Changes to a helical minibinder against an archaeal DUF5678 protein

The binder covers a broad surface on a DUF5678 domain-containing protein from a Nitrososphaerota archaeon. Helices form most of this surface, with strands and loops along one side, and it mixes aromatic and aliphatic side chains with charged ones. The binder has 63 residues in three helices.

Target sequence: MATIAIKNVDERLHRQIKALASLRGKKMGEVVNEALRLWILLTAKGASMDDWMKLEEEARNDNAVYSREESTLRASHPGEYVALANGRLLGTYDTAKKAYAEVLNAGARHGIVTRIEEKQTKVIDLGWSVMEQLSQ

Starting binder: QSELSRALRIGIEIFEYMAEEEEDEDDKELAELFLEEAEKNLNKGDEVKVFSALQQVANTLDR

Predicted complex (target, then binder):
């Protein structure tokens, strides 16, 4: 019977990871995935490592497509969900569930679903900070 | 590969805890969809797809 022990470990571990993430200025999910990636690198073997390296490449390709298309998507489809897989923009959809289903239908081992956020005035904030830093 | 499977299970449980605390209902829904995908693939033993799904959970909850 391990239910209580597993639950207690998860809660304590969660708090410890949250504290470390905050101390390091990192997001919680980033820290968890970094820990898992390290464990994969320590425990993966030959053919298994090849599959992991392919996943990383696929993820980089999907992220590159998103970065390239992001500004156009924000201008044209604010509030919608975008789906990407296989190094391609699959489409935009009005619900997360539809976008998710398209990633599953693509059959890839990696995919991205995210909500397209409306444009913000970050340029104004960035320009303000840069102007202040340039003053003598 | 029971060690990696156990680590992935722990990752799923941590992200489930984080998703329960998520205040944005759209982000919570999307995270829960990817968590379901992760759990399904862990039960199938497809550890690569488990980790891929968990990367999307992290991206969603870290927004």

All structures and outcomes here are computed, not measured, and reflect how a model rates the interface. Each round makes one change to the reference, the best design so far.

Round 1 makes E13P in the binder's first helix, where the glutamate lies near the like charge of target D10. The variant ranks worse, and the model cannot place it with confidence. Proline removes a possible repulsion, but lacks a backbone NH and probably disrupts the helix.

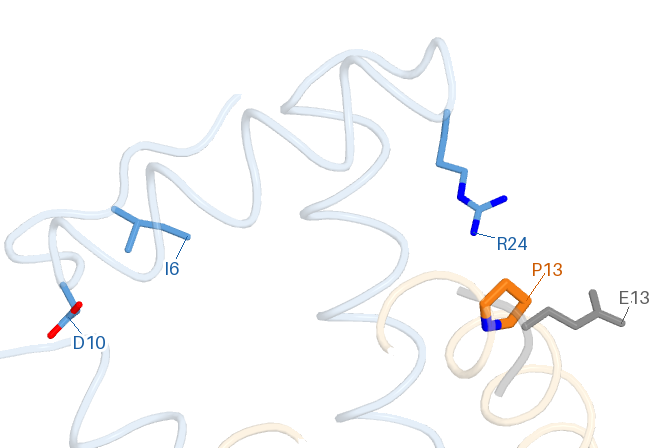
E13P near target D10, with the old side chain in gray, the new one in orange and target residues in blue. Dashes in these pictures mark polar contacts in a single prediction; the discussion ignores those that don't recur across predictions.

Round 2 tries F15T in the same helix, where the phenylalanine rests on target G29, V32 and N33. It scores below the reference, with no reliable binding position. Threonine is likely too small to cover the surface that the ring does.

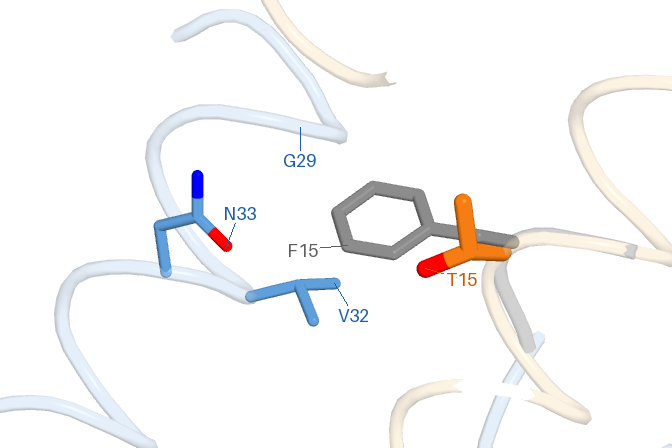
F15T, overlaid on the reference pose, with target G29, V32 and N33.

In round 3, I14Q replaces an isoleucine that lies against target L13. This design is predicted to bind more weakly, and its placement is uncertain. A polar amide is presumably a poor partner for leucine.

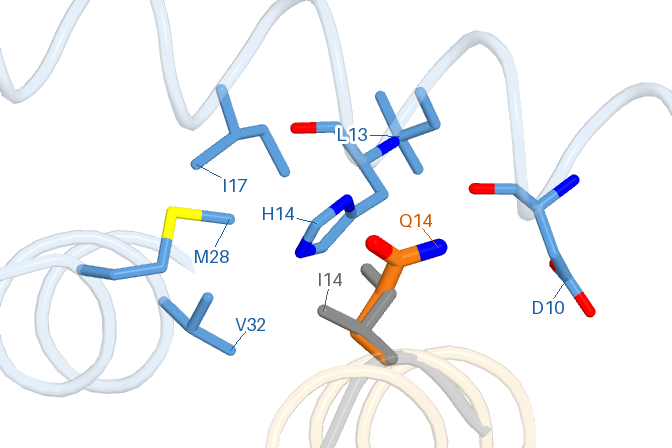
I14Q, overlaid on the reference pose, with target L13, H14 and I17.

Round 4 makes R63D at the binder's C-terminal end, where the arginine touches target R115 despite their shared charge. The result is inferior by the score and has no dependable pose. Aspartate might seem to suit R115, but it is short, and the acidic target E117 is also nearby.

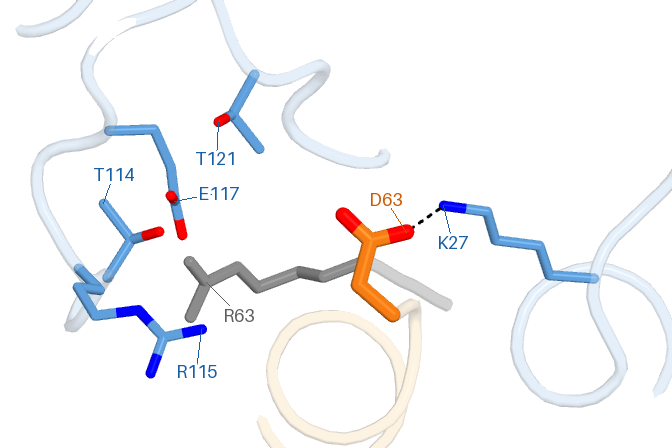
R63D with target R115 and E117.

Round 5 tests A7T, at a first-helix alanine that sits against target W39. The variant ranks worse, and the model settles on no clear arrangement. A branched threonine may crowd the tryptophan, and it also favors helix less than alanine does.

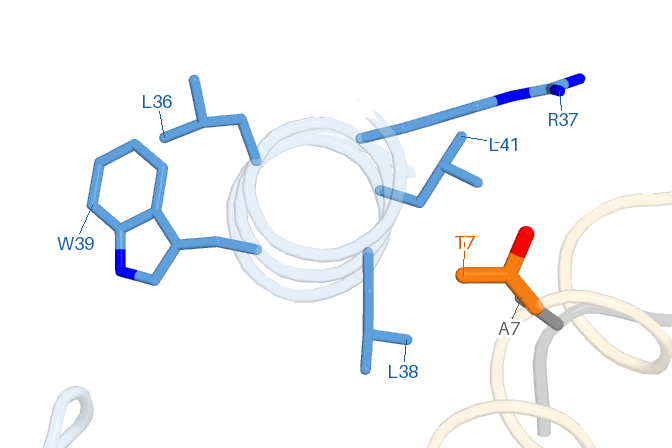
A7T with target L36 and W39.

Round 6 returns to the arginine beside target R115 with R63K. The design scores about level with the reference, which is retained. Lysine only grazes target K27, T114, R115 and E117, while binder D26 gains a salt bridge to R115. Taken with the aspartate result, this suggests that a long, positive side chain suits the position.

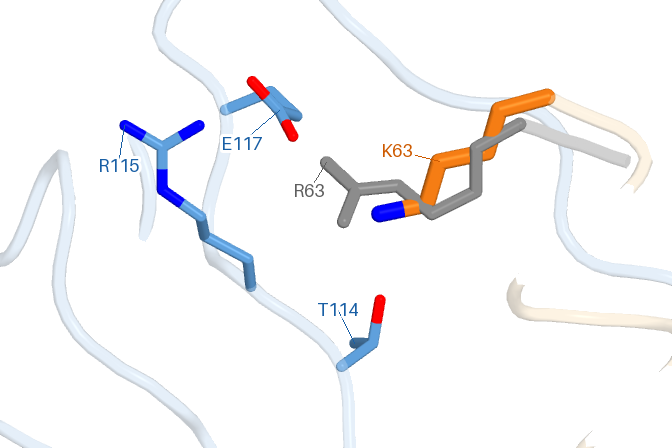
R63K with target T114, R115 and E117.

Round 7 makes L54E in the third helix, where the leucine's listed contact is a backbone hydrogen bond with target N33. Binding is predicted to be weaker, and no trustworthy pose emerges. That bond alone does not explain the loss, though a charge may be costly in a partly buried spot.

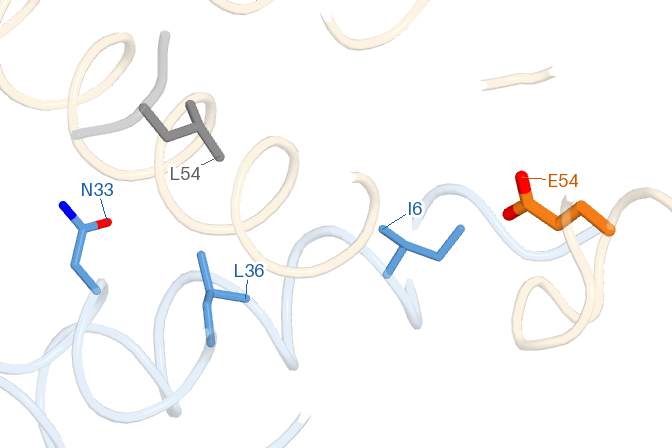
L54E, overlaid on the reference pose, with target N33 and L36.

In round 8, E47R reverses the charge of a third-helix residue that leans on target W52. The ranking hardly moves, so the change is set aside. Arginine also leans on W52, and binder D26 again pairs with target R115. The contact probably relies on the carbon stem that both side chains have.

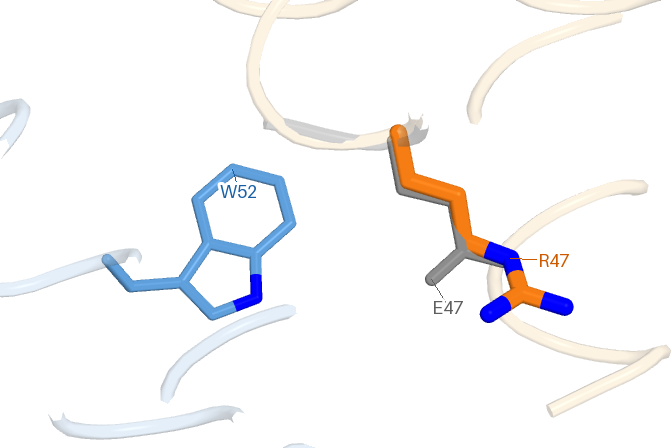
E47R with target W52.

Round 9 tries L33E in the second helix, where the leucine touches target K97 and Y100 and has a backbone hydrogen bond with Y100. It scores below the reference and cannot be positioned confidently. Glutamate could in principle pair with the lysine, but nonpolar packing seems to matter more here.

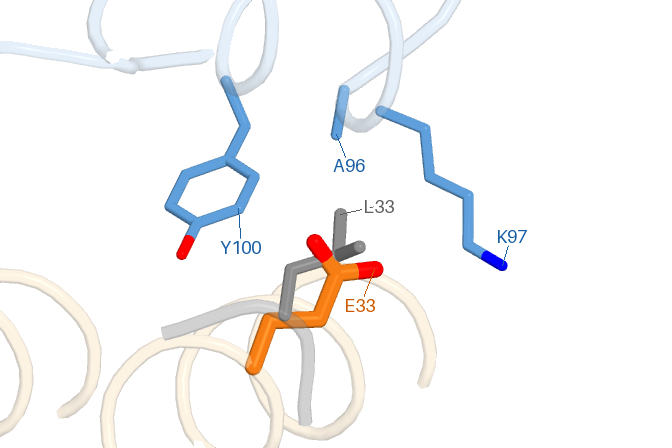
L33E with target A96, K97 and Y100.

Round 10 makes E37R one turn further along, where the glutamate lies on target Y100 and hydrogen bonds to it. This design is predicted to bind much more tightly and becomes the reference. Arginine keeps the packing against Y100, reaches target L104 and hydrogen bonds to the backbone of target A108, so its extra length is a likely reason. Elsewhere, binder S52 gains a hydrogen bond to target H110, and binder Q56 loses one to the target G111 backbone. The salt bridge from binder D26 to target R115 also appears, but it accompanied neutral changes too and is unlikely to explain the gain.

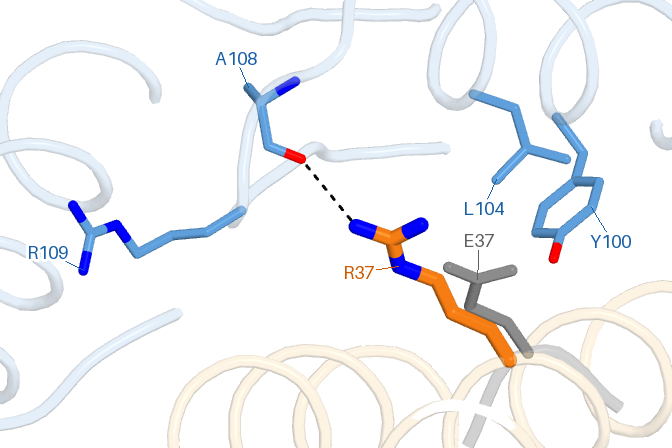
E37R with target Y100, L104 and A108.

Round 11 tests F34L, at a second-helix phenylalanine packed against target Y100 and V113. The variant ranks far worse, with no convincing pose. Leucine is still hydrophobic, so the site probably depends on the size and flat shape of the ring.

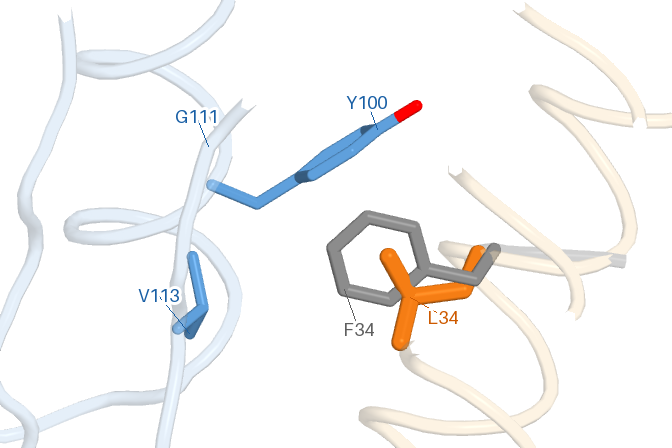
F34L with target Y100, G111 and V113.

In round 12, N59R replaces a third-helix asparagine that touches target L126. It is superior by the score and is carried forward alongside E37R. The arginine hydrogen bonds to target N63 and lies along target I112, plausibly using both its polar tip and its carbon stem. Binder E47 regains contact with target W52, and binder Q56 takes over from binder S52 in bonding to target H110.

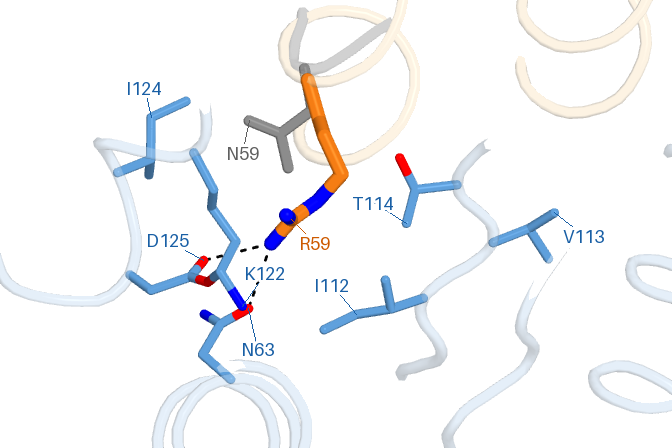
N59R with target N63 and I112.

Round 13 makes E3M near the binder's N-terminus, where the glutamate rests on target W39. Predicted binding is essentially unchanged, and the reference stays. Methionine keeps that contact and adds a backbone hydrogen bond with W39, while binder R63 touches target R115. This edge position may be too exposed to reward a more hydrophobic residue.

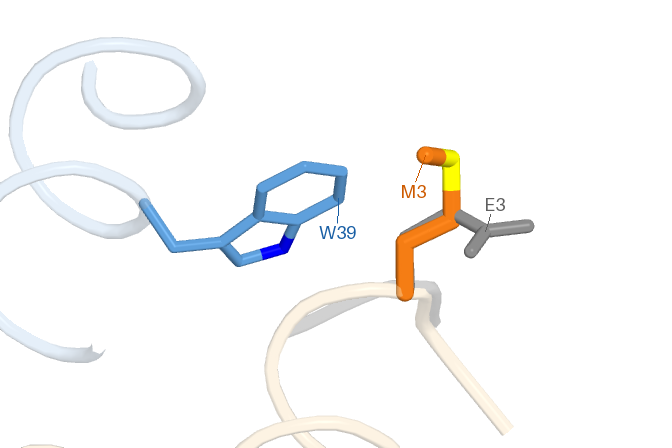
E3M with target W39.

Round 14 tries Q55M in the third helix, where the glutamine only brushes target N33, R37, L55, E56 and H110. The design scores above the reference and replaces it. Methionine settles against target L55 and A59, apparently turning a loose polar contact into useful nonpolar packing.

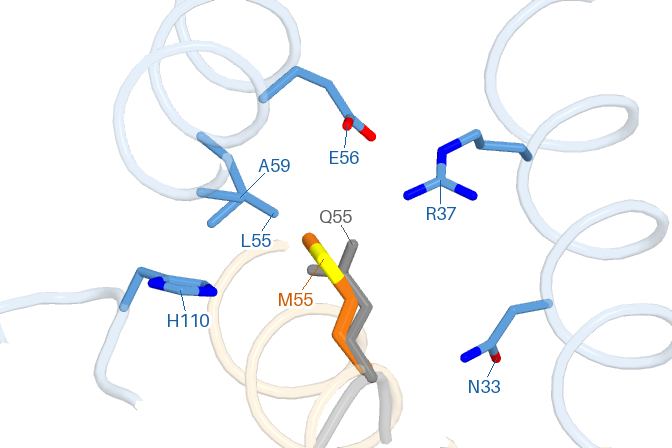
Q55M with target L55, E56, A59 and H110.

Round 15 makes A58L, at a third-helix alanine that sits against target G29. The variant is inferior by the score. Leucine touches both G29 and target N33, but binder F15 and L54 lose their contacts with N33, and binder E47 leaves target W52. Binder I14 reaches target V32, and binder D62 pairs with target K27 while nearing the like charge of target E30. The added bulk seems to shift a closely fitted interface.

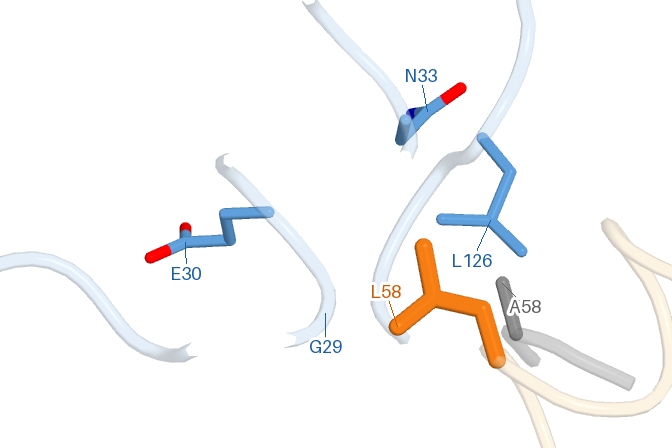
A58L with target G29, E30 and N33.

In round 16, L4V shortens a first-helix leucine that touches target W39, I40 and W52. It ranks about the same and is not adopted. Valine keeps I40 and W52 but lets go of W39, while binder F51 gains target L55 and binder L8 loses target L36. These small losses and gains may offset each other.

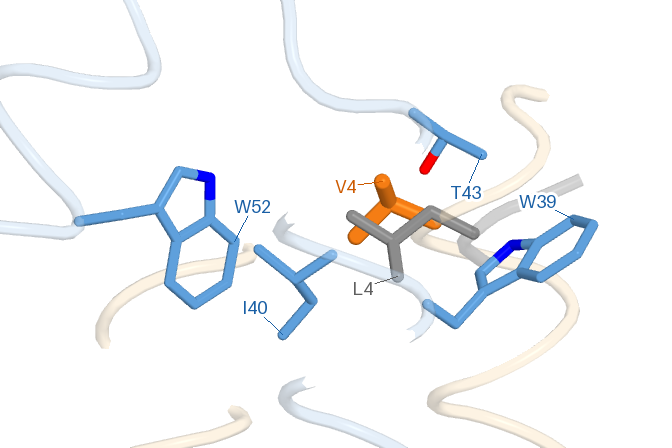
L4V with target W39, I40 and W52.

The best design carries E37R, N59R and Q55M. It ranks far better than the starting binder, and its interface is predicted with confidence.

Final binder: QSELSRALRIGIEIFEYMAEEEEDEDDKELAELFLERAEKNLNKGDEVKVFSALMQVARTLDR

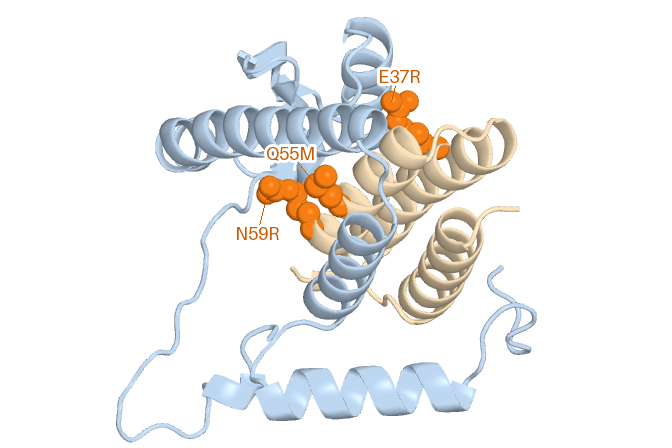
The whole final complex, with the target in pale blue, the binder in pale orange and the changed side chains as orange spheres.

Against this target, the predictions favor hydrophobic packing across all three binder helices. Binder F34 against target Y100 and V113 appears to need its ring, with binder L33 beside it. Binder I14 and F15 cover target L13 and V32, and binder M55 adds packing on target L55 and A59. Binder F51 lies among target L36, I40 and W52, though it is never varied.

The predictions also favor long, basic side chains where they can both pack and make polar contacts: arginine at binder 37 along target Y100 and L104, and at binder 59 by target N63 and I112. Binder 63 accepts arginine or lysine, and in the final model its arginine pairs with target E117, while binder D24 and D27 pair with target R115. Binder positions 3, 4 and 47 tolerate the alternatives tried.

Small residues are preferred at binder 7 and 58, which face target W39 and G29. The predictions argue against enlarging those alanines, shrinking the phenylalanines at binder 15 and 34, putting glutamine at 14 or acids at 33, 54 and 63, and placing proline within the first helix.